The target was an SDR family oxidoreductase from Actinomycetes.

Target sequence: MARLDTEGRALAVELAPVRVNVIQPGVIRTELWDRSVPDPEAFLHDAASALLTQRVGTPEEAAAAYLFILDNAYVTGTTLAIDGAAPPTRPPPPSTPAHALGPGTPRFG

Starting minibinder sequence: RSFLERLREEGAQLFLTPFPNADGSPEPRLVALREENGRPVLVAAPDEEAARLLAAVPVEDVSASDRAEIRALSDRVLQ

All structures and binding effects were predicted by computation, and none was measured experimentally.

## Candidate 1

The starting binder received Q to R at position 13 (strand 1) and R to F at position 76 (helix 3). Q13 had rested against target R19 and L70, and R76 had formed a salt bridge with target E14. The pair was predicted to make the binder far less potent. No reliable binding arrangement emerged, perhaps because the bridge was lost and a positive charge faced target R19. The starting design remained the template, the best design so far.

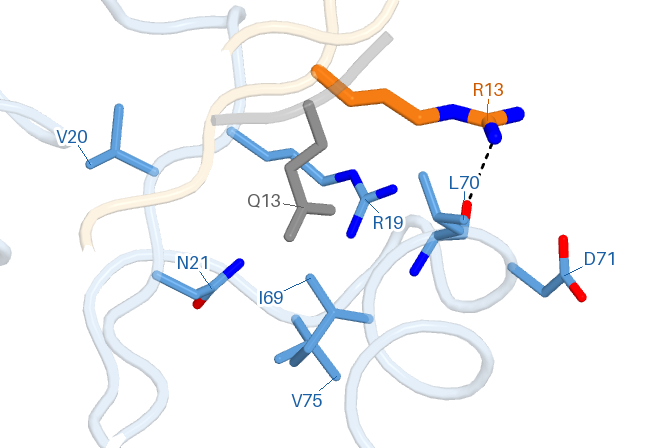
Q to R at position 13 near target R19 and L70, with the old side chain gray, the new one orange and target residues blue. Throughout, dashed lines are the polar contacts of just the one model drawn; only those that persist from model to model count as bonds in the text.

## Candidate 2

R to F at position 8 (helix 1) came with V to L at loop position 57. R8 had touched target P17 and V18, while V57 had no stable contact. Afterward, predicted affinity was about the same, and the template stayed. The binder shifted, F8 kept only target P17, and L57 grazed target A63, suggesting that arginine was not essential at position 8.

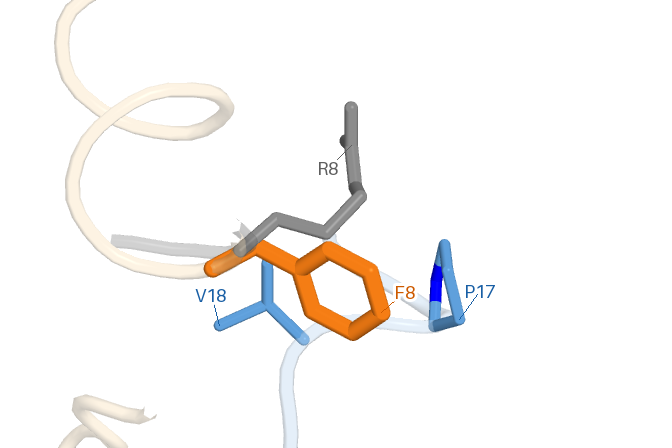
R to F at position 8, beside target P17 and V18.

## Candidate 3

The mutations were F to L at position 15 (strand 1) and R to V at position 52 (helix 2). F15 had nestled among target I23, Y66, I69 and L70, and R52 had faced the like-charged target R35. Together they left modelled affinity roughly unchanged and were not kept. In a shifted pose, L15 touched target V22, I23 and Y66, binder Q13 reached target I69, and V52 had no lasting contact. Reduced repulsion may have offset the lost ring.

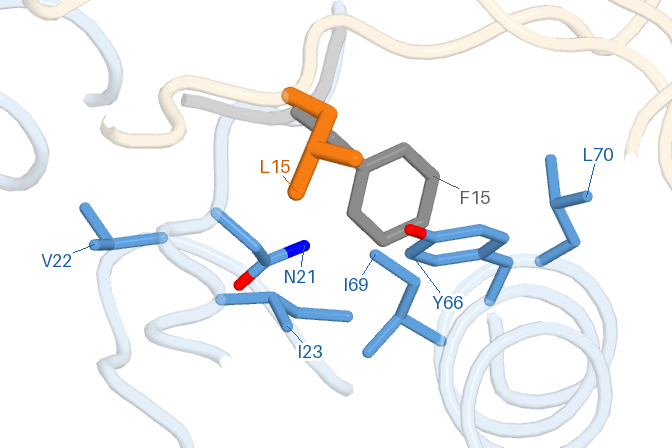
F to L at position 15, with target V22, I23 and Y66.

## Candidate 4

Strand 1 received L to Q at position 14 and F to W at position 15. L14 had touched target V18 and V20 while its backbone paired with target R19 and N21, and F15 had occupied the patch around target Y66. The variant was predicted to be strongly affinity-lowering. No dependable pose was found, possibly because glutamine was too polar or tryptophan too bulky for this hydrophobic surface.

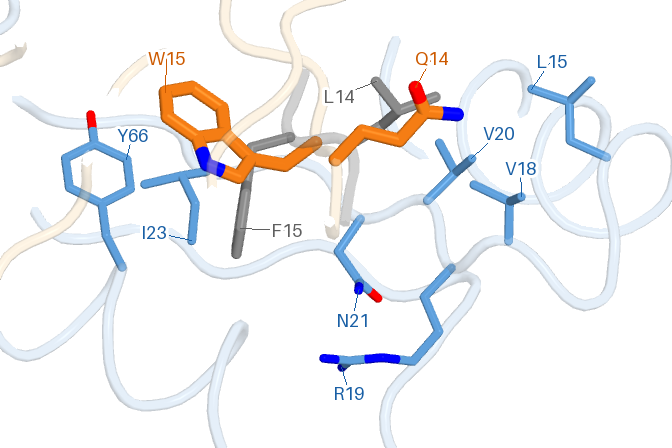
L to Q at position 14 and F to W at position 15, near target V18, V20 and Y66.

## Candidate 5

E to D at position 35 (strand 2) accompanied A to M at loop position 56. E35 had lain near the similarly negative target D71, and A56 had brushed target P59. These mutations rendered the binder far less potent in the prediction, with no credible pose. Aspartate retained the unfavorable charge and methionine added bulk, but neither could be singled out.

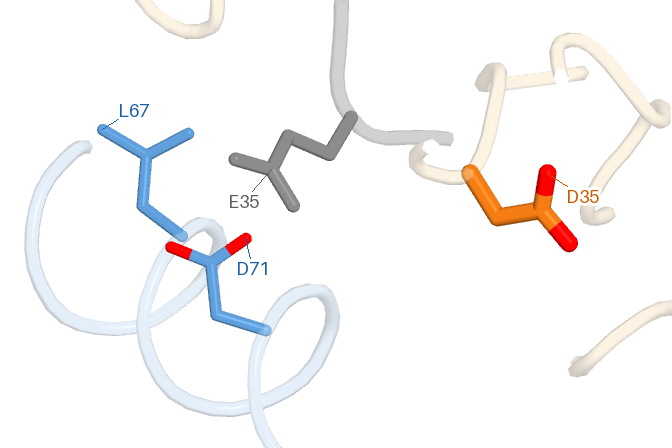
E to D at position 35, near target L67 and D71.

## Candidate 6

The binder took L to V at position 4 (helix 1) and E to K at position 35. Its L4 had lightly touched target L15 and V18, and E35 had faced target D71. After these mutations, predicted affinity was higher, and this became the template. The pose shifted, and K35 lay against target L67 and formed a salt bridge with target D71, while V4 kept the same light contacts. Turning repulsion into attraction was the likeliest explanation, although it was not tested alone.

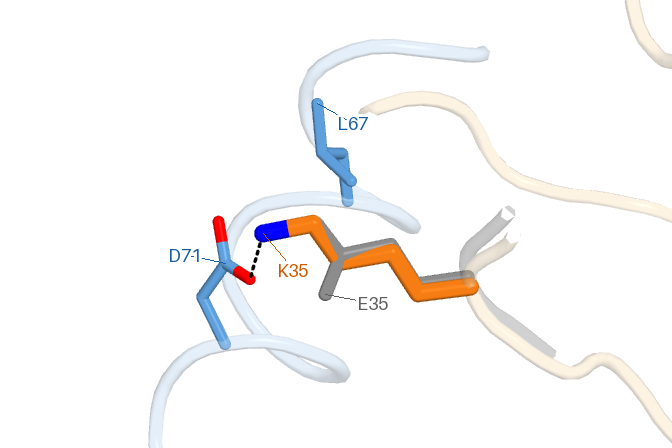
E to K at position 35, with target L67 and D71.

## Candidate 7

F to M at position 15 was paired with L to Y at position 16, both in strand 1. F15 had filled its hydrophobic patch, and L16 had touched target L4 and V22, its backbone bonding to target N21 and I23. The computed effect was a large drop in affinity. M15 lost target I69 and L70, while Y16 added target G8 and L11. Since candidate 3 had tolerated similar losses at position 15, crowding by tyrosine was a plausible cause.

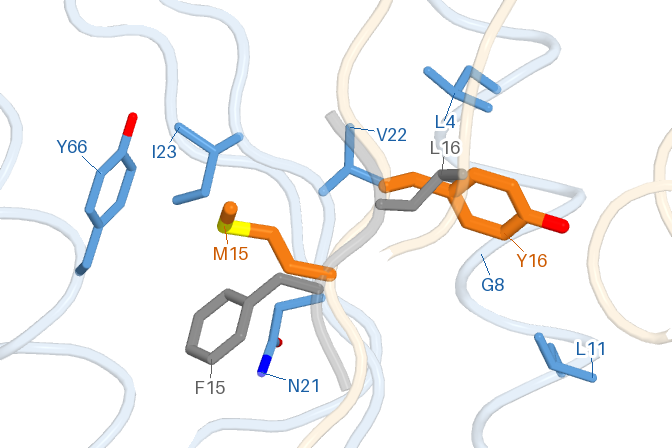
L to Y at position 16 and F to M at position 15, near target L4, L11 and Y66.

## Candidate 8

L to V at position 14 came with V to M at position 77 (helix 3). L14 had contacted target V18 and V20, and V77 had met target L11. The prediction classed this variant as affinity-lowering. V14 kept its backbone bonds but lost target V18, and M77 added target E7. Valine may have been too short at position 14.

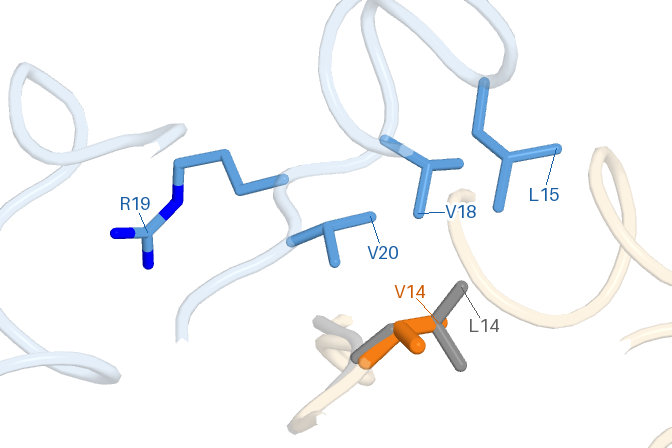
L to V at position 14, beside target V18 and V20.

## Candidate 9

F to L at position 15 was combined with P to L at position 40 (strand 3). F15 had reached target I23, Y66, I69 and L70, and P40 had touched target L67. The resulting binder was expected to be less potent than the template. L15 traded target I69 and L70 for V22, L40 added target Y66 and L70, and binder L33 lost target Y66. The larger residue at position 40 may have disturbed neighboring packing.

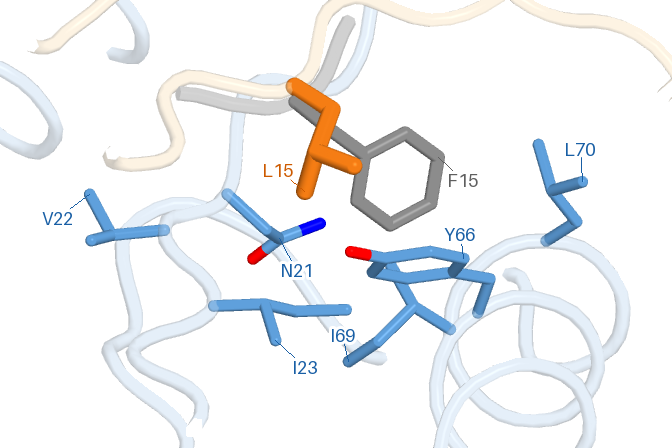
F to L at position 15, among target I23, Y66, I69 and L70.

## Candidate 10

The mutations were P to D at position 18 (strand 1) and L to I at position 73 (helix 3). P18 had touched target L4 and Q24, and L73 had grazed target L15. Afterward, modelled affinity was higher, and both entered the template. D18 kept target L4 and made a backbone hydrogen bond with target I23, while I73 settled against target L11. Binder E49 also gained a salt bridge with target R35. Replacing proline, which lacks a backbone NH, may have improved strand pairing, though either mutation could have contributed.

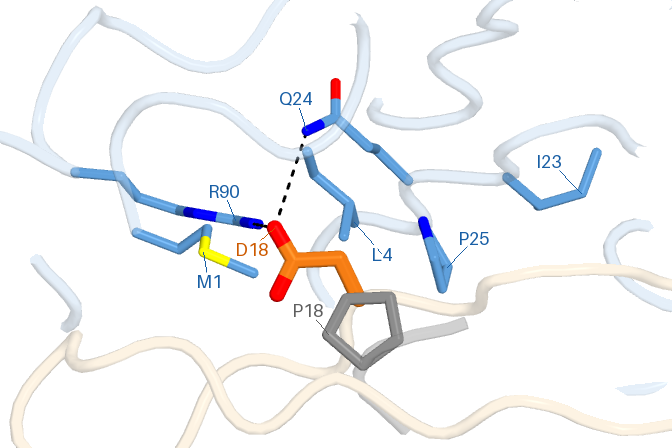
P to D at position 18, with target L4, I23 and Q24.

## Candidate 11

D to Y at position 18 accompanied L to M at position 33 (strand 2). D18 had touched target L4 and bonded to target I23, and L33 had leaned on target Y66. The pair lowered predicted affinity. M33 kept its contact, while Y18 gained target Q24 but lost the backbone bond, suggesting that removing proline did not guarantee that pairing.

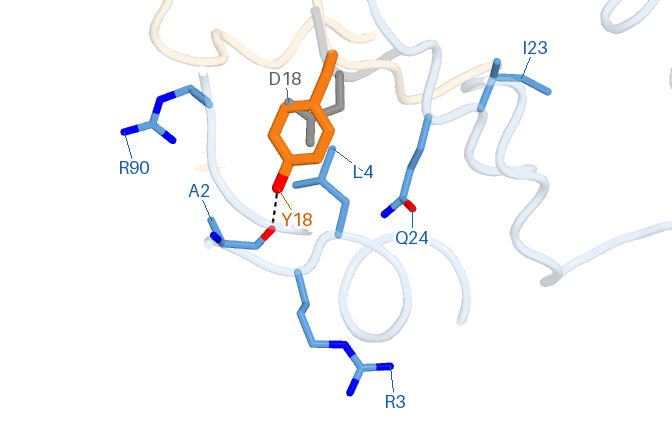
D to Y at position 18, near target L4, I23 and Q24.

## Candidate 12

L to F at position 53 (helix 2) joined A to F at loop position 55. The old residues had touched target L32 and P59, respectively. The variant was computed to be affinity-lowering. Both contacts survived and F55 added target I28, T30 and A62, but binder D18 lost its backbone bond, and binder A56 and V57 lost target E60 and A63. The rings may have pushed other parts of the interface apart.

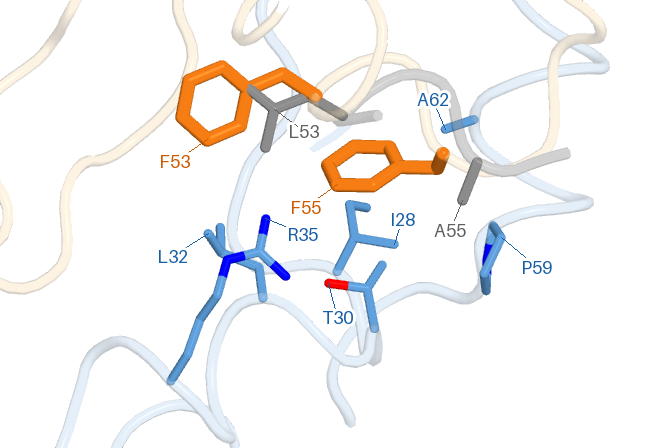
A to F at position 55 and L to F at position 53, with target I28, L32 and P59.

## Candidate 13

N to G at position 21 (strand 1) came with L to V at position 33. N21 had no persistent target contact, and L33 had touched target Y66. The mutations were predicted to leave the binder much less potent. V33 still met target Y66, but binder A22, E49 and A55 lost target S36, R35 and P59, respectively. Glycine, also without a partner, may have loosened the fold.

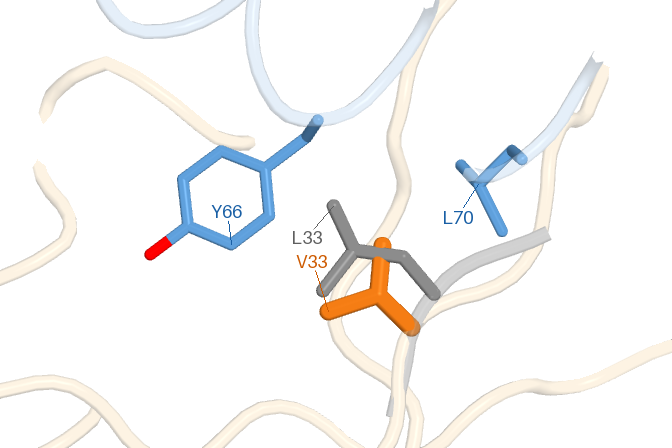
L to V at position 33, beside target Y66 and L70.

## Candidate 14

The binder took R to Y at position 8 and L to K at position 78 (helix 3). R8 had contacted target P17 and V18, and L78 had skimmed target M1 and L4. Afterward, computed affinity was far lower. The binder docked differently, with Y8 near target P25, I28 and G104, and K78 brushing target L15 and V18. Since candidate 2 had tolerated a ring at position 8, the new charge or tyrosine's hydroxyl may have been responsible.

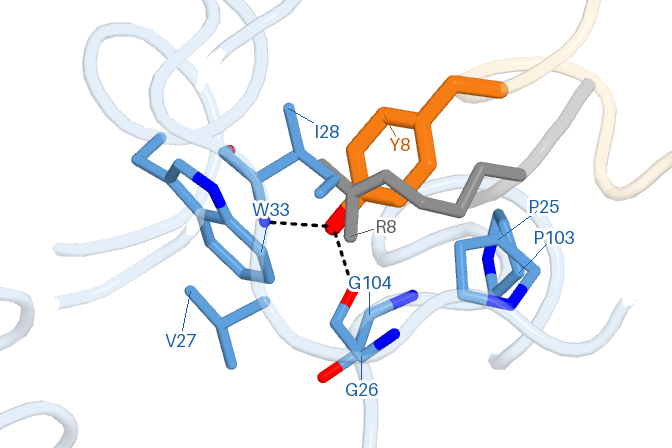
R to Y at position 8 near target P25, I28 and G104, with the old binder laid onto the new pose.

## Candidate 15

D to W at loop position 23 was paired with R to L at position 34 (strand 2). D23 had no stable target partner, and R34 had only grazed target L70. The modelled effect was a steep fall in affinity. No reliable complex emerged, and the sparse original contacts did not explain why.

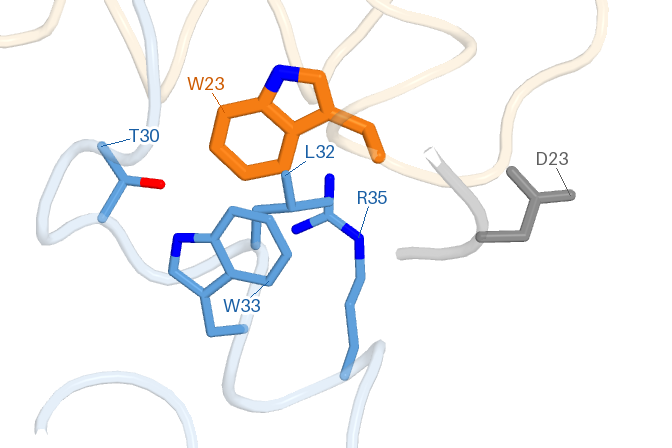
D to W at position 23 near target L32, W33 and R35, with the variant laid onto the template's pose.

## Candidate 16

L to E at position 16 accompanied V to L at position 77. L16 had paired with the target strand and touched target L4 and V22, while V77 had met target E7 and L11. The prediction marked the variant as strongly affinity-lowering. In a different pose, E16 had no lasting contact, and L77 touched target L11, E14 and L15. The cost of burying a charge probably disrupted strand pairing.

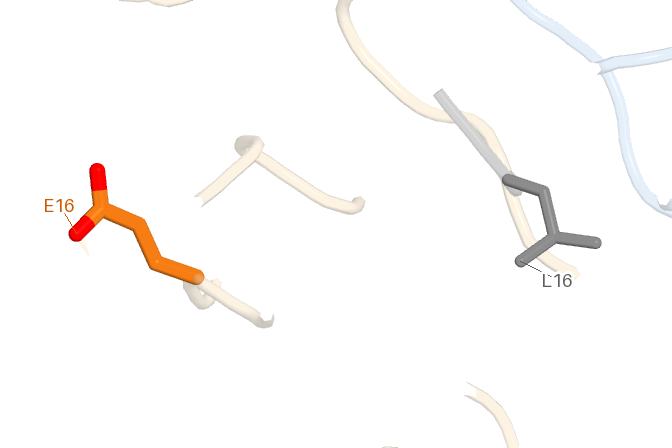
L to E at position 16, with the old binder laid onto the new pose and no target residue close enough to draw.

## Candidate 17

The mutations were Q to V at position 13 and G to A at position 24 (strand 2). Q13 had touched target R19 and L70 and hydrogen-bonded to the backbone of R19, while G24 had no regular contact. They were expected to render the binder far less potent. The pose shifted, V13 kept the packing without the hydrogen bond, and binder L14 lost target V18. Valine's lack of a polar group may have mattered, as may the loss of glycine's flexibility.

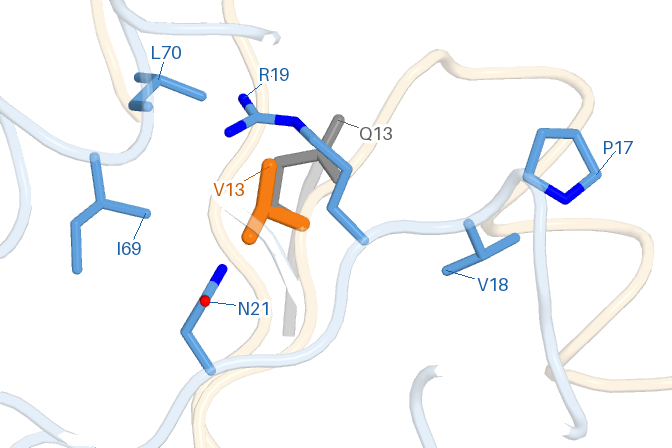
Q to V at position 13, with target R19 and L70.

## Candidate 18

Strand 1 received F to Y at position 19 and P to Y at position 20. F19 had rested on target P25, and P20 had brushed target P25, G26, L32 and W33. After these mutations, predicted affinity was lower. Y19 kept target P25, Y20 found no stable partner, and binder T17 and A22 lost target P25 and S36. Proline may have helped shape this segment.

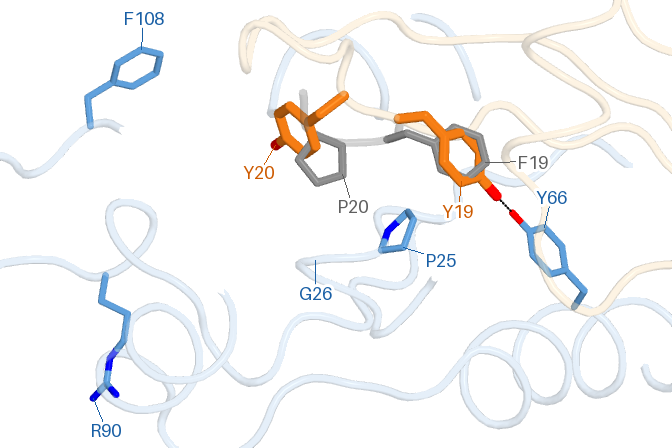
P to Y at position 20 and F to Y at position 19, near target P25 and G26.

## Candidate 19

G to V at position 24 came with P to V at position 40. G24 had lacked a consistent contact, and P40 had touched target A63 and L67. The pair sharply reduced computed affinity. V24 gained no partner, V40 kept only target L67, and binder E49 lost its bridge to target R35. As in candidate 17, replacing glycine may have strained the backbone, though neither candidate isolated it.

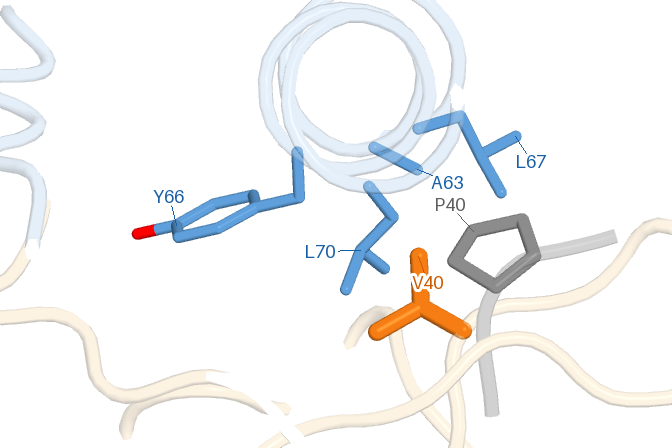
P to V at position 40, beside target A63 and L67.

## Final design

Candidate 10 was the overall best and was predicted to bind far better than the start. It carried L to V at position 4, P to D at position 18, E to K at position 35 and L to I at position 73.

Final sequence: RSFVERLREEGAQLFLTDFPNADGSPEPRLVALRKENGRPVLVAAPDEEAARLLAAVPVEDVSASDRAEIRAISDRVLQ

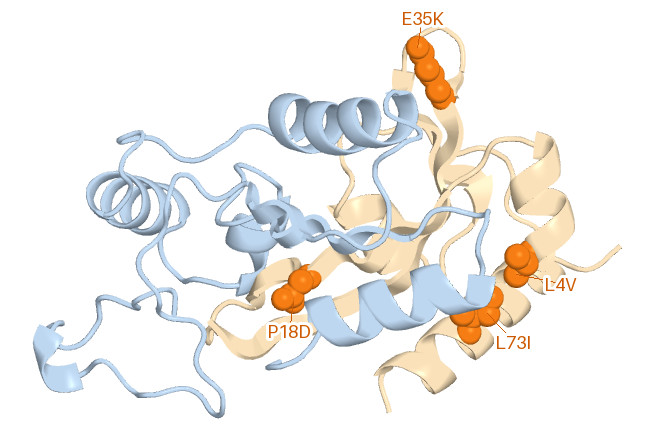
The final complex, with the target pale blue, the binder pale orange and side chains that differ from the start as orange spheres.

## What the predictions favored

The predictions favored a binder whose first strand paired with target R19, N21 and I23 through the backbones of positions 14, 16 and 18. Along that strand, they preferred hydrogen-bonding glutamine at 13, leucines at 14 and 16, and aspartate over proline or tyrosine at 18. Phenylalanine at 15 suited the hydrophobic patch around target Y66, although leucine was tolerated in one pairing. Around this core, the favored binder had a positive residue at 35 facing target D71, aliphatic residues at 73 and 77 against target L11, and salt bridges from E49 and R76 to target R35 and E14.

Because mutations came in pairs, single-position preferences remained inferences. The predictions argued against polar or charged residues at binder positions 14 and 16, an acid at 35, large rings at 53 and 55, and replacing binder P20, G24 or P40. Extra contacts from bulkier side chains did not improve predicted binding when existing pairing or packing was lost.